# Nanobody replacements at the surface of ribonuclease HI

The target is ribonuclease HI from Leptospiraceae.

Target sequence: MRKFTIFCDGASKGNPGPSSIGVAIFEDEEEIHSISERIEDGTNNTAEWAALEAGLIWCLENKASEVKAFLDSELVVKQVKGEYKVKSPHLIEAKRRVISLSSKLDSFKIAHVMREKNKRADKLANLAFSPTTE

Starting nanobody, numbered sequentially along the chain: EVQLVESGGGLVQAGGSLRLSCAASGFTDNNYAVDWYRQAPGKQRVVVASINSAGTPAYSNSVKGRFTISRDNAKNTVYLQMNSLKPEDTAVYYCAADKTSLEELTEDEYWGQGTQVTVSS

Folding the sequences together gives this model.
């Protein structure tokens, strides 16, 4: 019965390099939850996929029936929609997991947003990234 | 017009504490997130703590366990309690707010002027 809108961003310092995710989760115009986590080293692309997956997991654990996801990666959005092929083995597996998660929803929509409209998710990713200290 | 005003900065000895305030005005509701950034001399501005409208906090590893972000929606004020301060915490601290509208698909960002925190040994 719950409907969520999520904004997802992945960050990476290199190709590959230290990586993090940020997800802002909204219900009824209010950000009711956020995710800010370091993840395994990877590329910006692998981090973007991981952010989307983490957001979907949280939504399903919280009884989501509908999710609308926004990313500032046009590539990932088109890959999820099947408009672009995914060829690397690790991204094929990430796509498999995302499709499995989204199939449990009554409605799943994904769209690209410009980077300046995804600043909250970017801040969350950078917060977990801890640029200079341990 | 939205305005953010930081206060509470100053000079403090290592191991000491300070409490920063970010007073917000001009918002029509409490539906915005607030972040604390800092910029050390010669360094890039980095986010160190965040709190959403529901009061959920998040912290960078560099400050986790020492800093606590909180908000008082009745006063439209967000606080950063900084304990166990180190010389490395010396920076200008900025608050910023993000207000997202899903209906219009917009994200507005607002910044304060900054407040200096200096931690001496």

Every structure and outcome here comes from computational prediction of the binding interface, not from measurement.

## CDR2 and CDR1

Binder Ser50, in CDR2, hydrogen-bonds to target Arg120. Is the Ser50Glu mutant a predicted improvement over the starting baseline?

Result: No, it is predicted to be a large step backward. The mutant cannot be placed reliably on the target, so there are no new contacts to interpret. Glutamate might seem a natural partner for arginine, but the position may have room only for a small side chain. Ser50 stays.

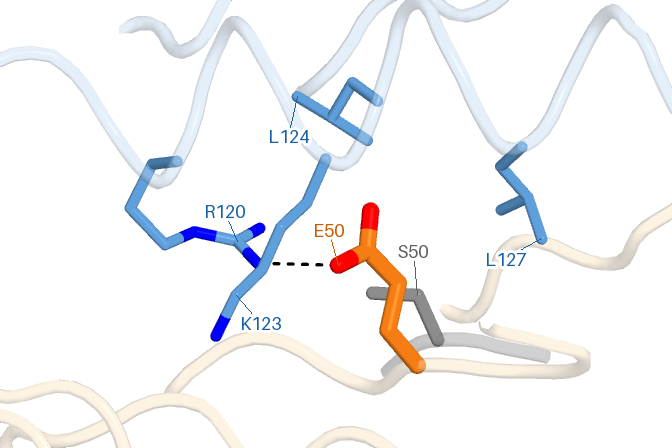
Ser50Glu, with the old side chain gray, the new one orange, and target Arg120, Lys123, Leu124 and Leu127 blue. These views use one predicted model apiece and draw its polar contacts as dashes; the text counts only contacts that most of the models share.

Binder Ala58, also in CDR2, only grazes target Ser36 and Leu127. What happens to binding with Ala58Leu?

Result: Predicted binding increases, and this mutant becomes the baseline. Leucine rests against target Ser34, although binder Ser53 loses its hydrogen bond to target Glu30. The longer nonpolar side chain probably fills space that alanine leaves open.

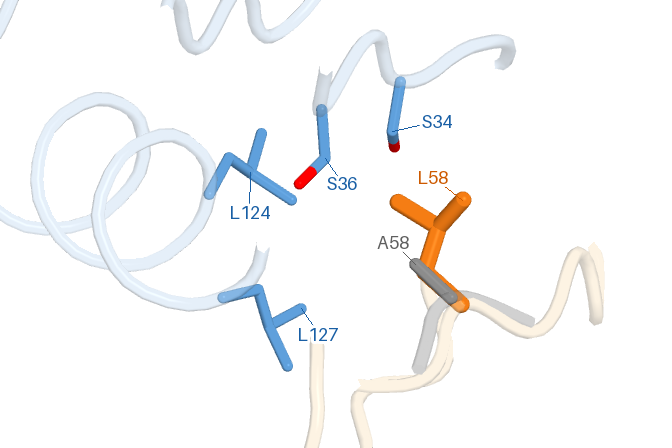
Ala58Leu beside target Ser34, Ser36, Leu124 and Leu127.

In CDR1, binder Ala33 lies against target Arg120. Is Ala33Thr predicted to strengthen or weaken binding?

Result: Neither; predicted binding stays about the same, and Ala33 is kept. Threonine still meets Arg120. Binder Ser53 regains its bond to target Glu30, while binder Asn52 and Thr100 lose their packing against target Glu31 and Phe7, respectively. These shifts may cancel out.

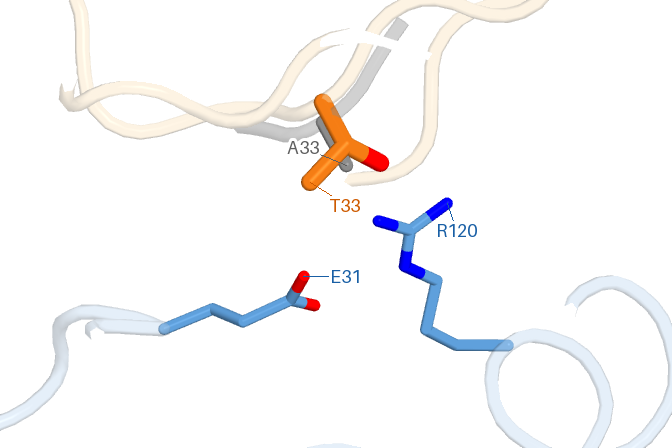
Ala33Thr with target Glu31 and Arg120.

Back in CDR2, binder Leu58 contacts target Ser34. Does binding rise after Leu58Tyr?

Result: No, predicted binding falls sharply, so leucine remains. Tyrosine hydrogen-bonds to the backbone of target Ser34 and touches Ser34, Ser36 and Leu124. These added contacts do not explain the loss, though a rigid ring with a polar tip may be costly to accommodate here.

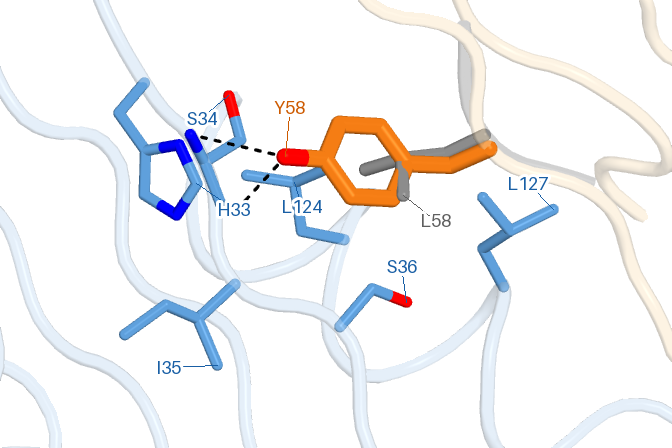
Leu58Tyr among target Ser34, Ser36, Leu124 and Leu127.

Binder Thr56, in CDR2, makes only glancing contact with target Ile32. After Thr56Ile, does the nanobody bind more or less avidly?

Result: Apparently neither; modelled binding looks unchanged, and Thr56 stays. Isoleucine merely brushes target Ile32 and His33, probably too lightly for its extra nonpolar surface to matter.

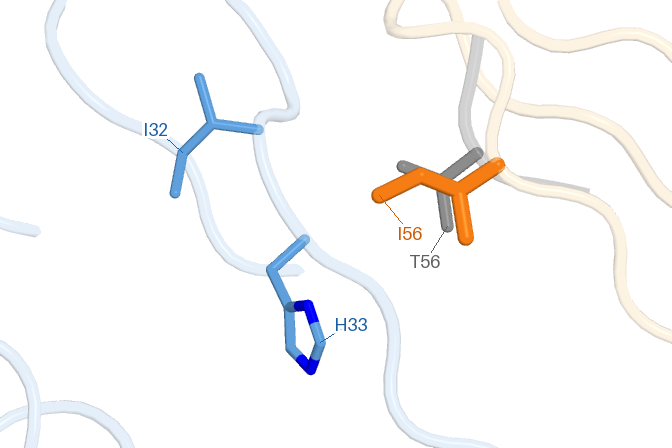
Thr56Ile near target Ile32 and His33.

The methyl group of binder Ala33 still meets target Arg120. Is Ala33Pro an improvement over the baseline?

Result: No, it is a predicted step backward and is dropped. Proline keeps the Arg120 contact, and the surrounding contacts shift just as they do with threonine, so they cannot account for the different outcome. Proline's constrained backbone and missing amide hydrogen may suit this part of CDR1 poorly.

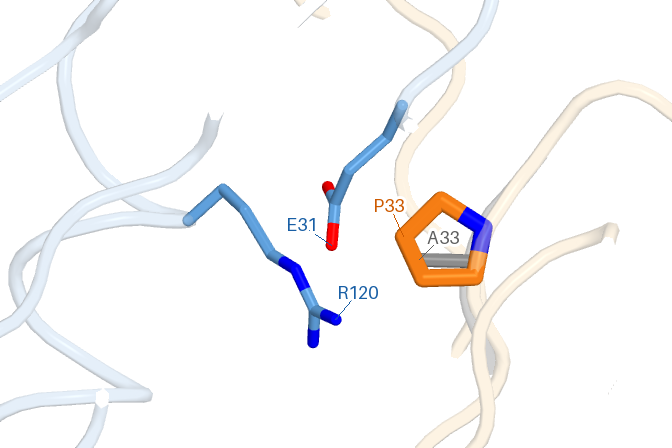
Ala33Pro with target Glu31 and Arg120.

## Around target Phe7, Glu29 and Arg120

Binder Leu102, in CDR3, nestles against target Thr5, Phe7, Phe26 and Glu29, and its backbone hydrogen-bonds to Glu29. What happens to binding with Leu102Lys?

Result: Predicted binding decreases greatly, and Leu102 is retained. Lysine keeps the backbone bond and the Thr5 and Glu29 contacts but loses both phenylalanines, and binder Leu105 also parts from target Phe7. This aromatic patch appears to need a hydrophobic partner, even with an acidic residue next door.

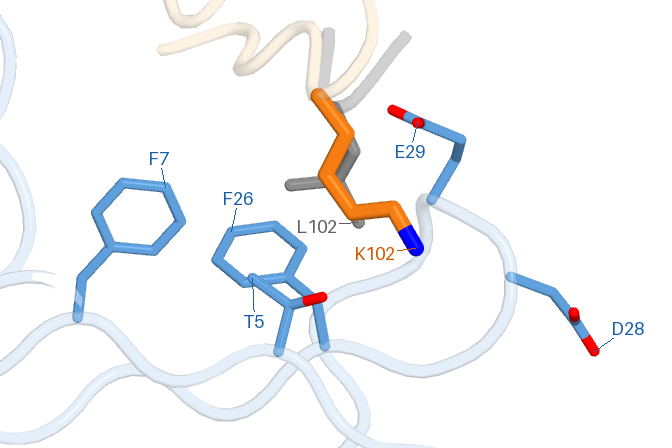
Leu102Lys with target Thr5, Phe7, Phe26 and Glu29.

In the baseline, binder Ser50 keeps its hydrogen bond to target Arg120. Is Ser50Trp predicted to strengthen or weaken binding?

Result: It is predicted to weaken it severely, so serine stays. No dependable bound arrangement emerges. Since acidic glutamate and aromatic tryptophan both fare badly, their greater size is the likely shared problem, perhaps along with the loss of serine's hydroxyl.

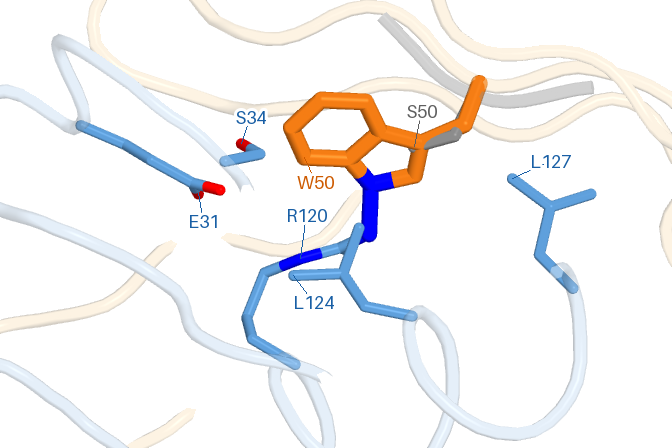
Ser50Trp among target Glu31, Ser34, Arg120, Leu124 and Leu127.

Binder Asn31, in CDR1, lightly touches target Glu29 and Glu30. Does binding rise after Asn31Pro?

Result: No, computed binding falls, and the baseline stands. Proline retains only a faint contact with Glu29. So small a contact change explains little, and the cost may lie in restricting the loop's backbone.

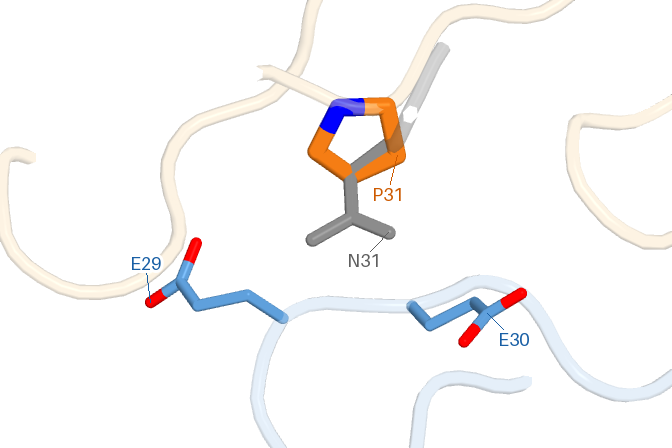
Asn31Pro near target Glu29 and Glu30.

Binder Glu103, in CDR3, hydrogen-bonds through its backbone to target Glu29. After Glu103Arg, does the nanobody bind more or less avidly?

Result: Neither, it seems; predicted binding is about the same, and Glu103 is kept. Arginine makes the same backbone bond. That bond does not involve the binder's side chain, which probably explains why reversing the charge matters so little.

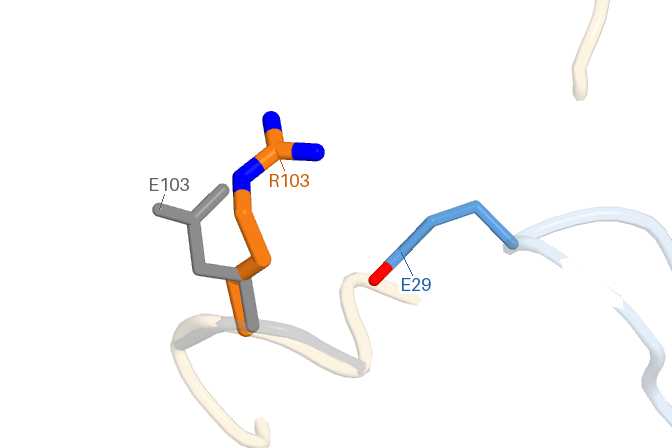
Glu103Arg beside target Glu29.

## Along CDR3

Binder Glu107 lies along target Lys117, Lys119 and Arg120 and hydrogen-bonds to the target backbone at Asn118, Lys119 and Arg120. Is Glu107Tyr an improvement over the baseline?

Result: Yes, it is a predicted improvement, and Tyr107 joins Leu58 in the baseline. Tyrosine gives up the backbone bonds but keeps the packing and hydrogen-bonds to target Lys123. Binder Asp98 also gains a salt bridge to target Arg120. The ring may suit the long hydrocarbon stems of these basic residues while leaving Arg120 free to pair with Asp98.

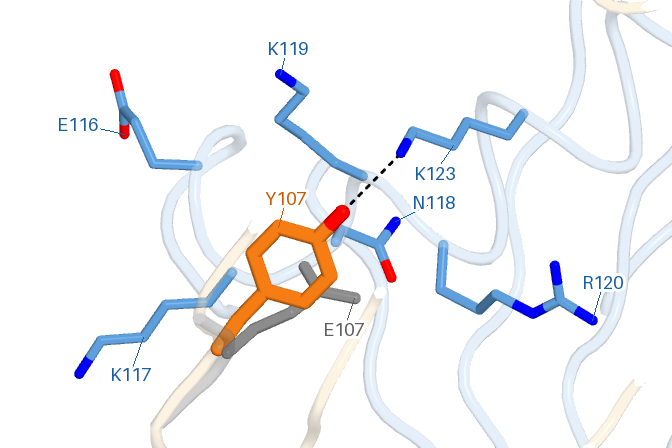
Glu107Tyr with target Lys117, Asn118, Lys119, Arg120 and Lys123.

Binder Tyr107 now touches target Lys117, Lys119 and Arg120 and bonds to Lys123. What happens to binding with Tyr107Trp?

Result: Predicted binding decreases, so tyrosine stays. Tryptophan still meets Lys117 and Lys119 but loses the Arg120 contact and the Lys123 bond. Binder Asp98 loses its salt bridge to target Arg120 and its close fit against Arg120 and Lys123. The larger ring probably disturbs this charged network.

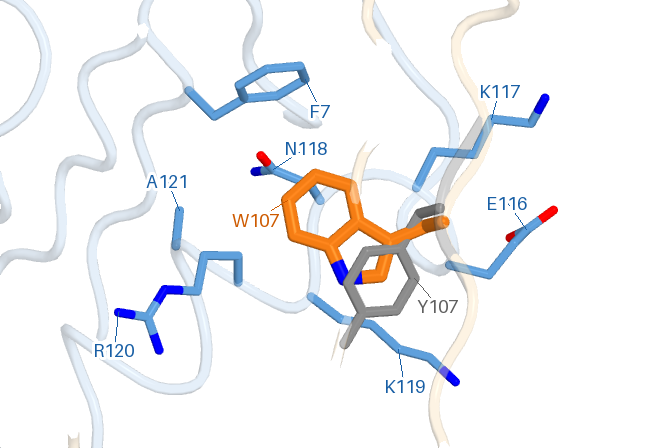
Tyr107Trp with target Lys117, Lys119 and Arg120.

Binder Ser101 only skims target Glu29. Is Ser101Arg predicted to strengthen or weaken binding?

Result: It is predicted to strengthen it, and Arg101 enters the baseline. Arginine also hardly reaches Glu29, and binder Leu58 loses a contact with target Leu127, so the contacts do not explain the gain. Longer-range attraction to the target's acidic stretch from Asp28 to Glu31 is one possibility.

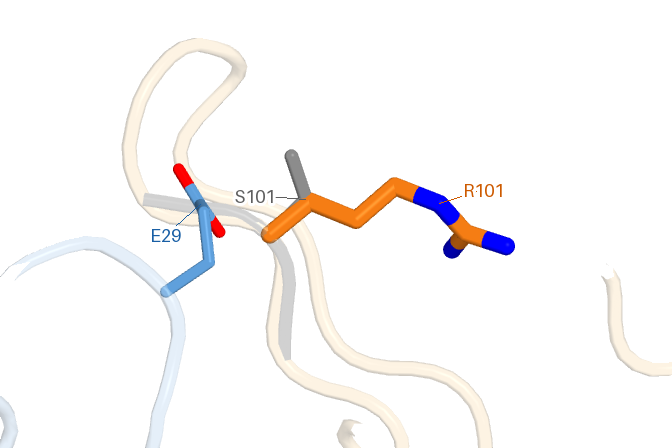
Ser101Arg near target Glu29.

## CDR2 and the strand around target Ser34

Binder Asn52 sits against target Glu31 and hydrogen-bonds to its backbone and to target Ser34. Does binding rise after Asn52Asp?

Result: No, predicted binding falls, and Asn52 remains. Aspartate keeps the Glu31 contact and the Ser34 bond, but loses the backbone bond and brings a negative charge close to Glu31. Repulsion and the loss of the amide's hydrogen-bond donor are the likely causes.

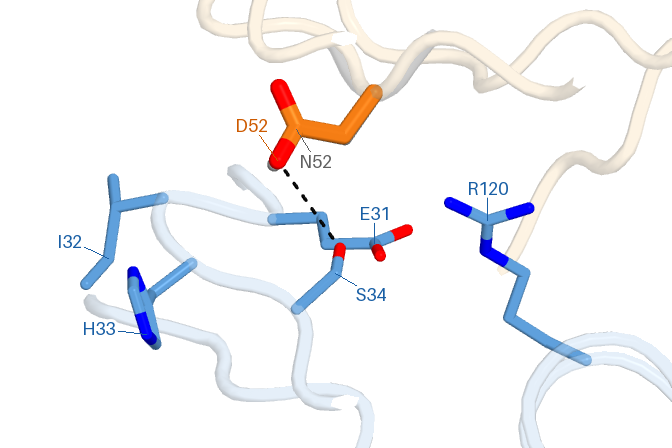
Asn52Asp with target Glu31, Ser34 and Arg120.

Binder Leu58 still leans on target Ser34. After Leu58Asn, does the nanobody bind more or less avidly?

Result: Less avidly, the prediction suggests, so leucine is kept. Asparagine hydrogen-bonds to target Ser34 and touches Ser36 and Leu124. Meanwhile binder Asn52 loses its own bond to Ser34, and binder Leu105 and Tyr107 lose contact with target Val113 and Lys117, respectively. Taken with alanine and tyrosine, this suggests that position 58 prefers a medium-sized nonpolar side chain.

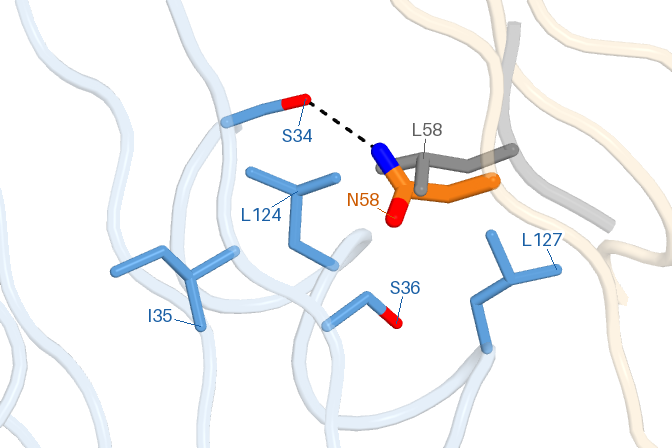
Leu58Asn among target Ser34, Ser36, Leu124 and Leu127.

## The whole interface

The best design carries the replacements Ala58Leu, Ser101Arg and Glu107Tyr. It is predicted to bind far better than the starting nanobody, and its interface is modelled with confidence.

Final sequence: EVQLVESGGGLVQAGGSLRLSCAASGFTDNNYAVDWYRQAPGKQRVVVASINSAGTPLYSNSVKGRFTISRDNAKNTVYLQMNSLKPEDTAVYYCAADKTRLEELTYDEYWGQGTQVTVSS

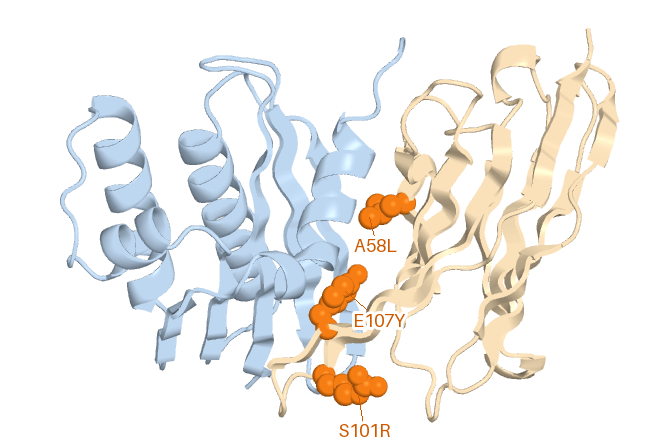
The final complex, with the target pale blue, the binder pale orange, and binder Leu58, Arg101 and Tyr107 as orange spheres.

Against the target's basic helical residues, the predictions favor acidic partners: binder Asp35 and Asp98 pair with target Arg120 and Lys123, and binder Glu109 with target Lys119 and Lys123. Binder position 107 nevertheless does best with tyrosine, which in the final model contacts target Lys117 and Lys119 without its earlier Lys123 bond. Beside target Arg120, small binder residues are favored: serine at 50, and alanine or threonine at 33. The binder's framework contributes too, with Tyr37 against target Lys123 and Val47 against target Asn126 and Leu127.

The target's Phe7, Phe26 and Phe70 are covered by binder Thr100, Leu102 and Leu105, and the predictions favor keeping 102 hydrophobic. Along the strand from target Glu31 to Ser34, they favor a neutral amide at binder position 52 and leucine at 58. Near target Glu29, arginine helps at binder position 101 but makes little difference at 103.

The predictions argue against large side chains at binder position 50, proline at 31 or 33, negative charge at 52, lysine at 102 and tryptophan at 107. They also disfavor tyrosine and asparagine at 58, even though each adds a hydrogen bond to the target.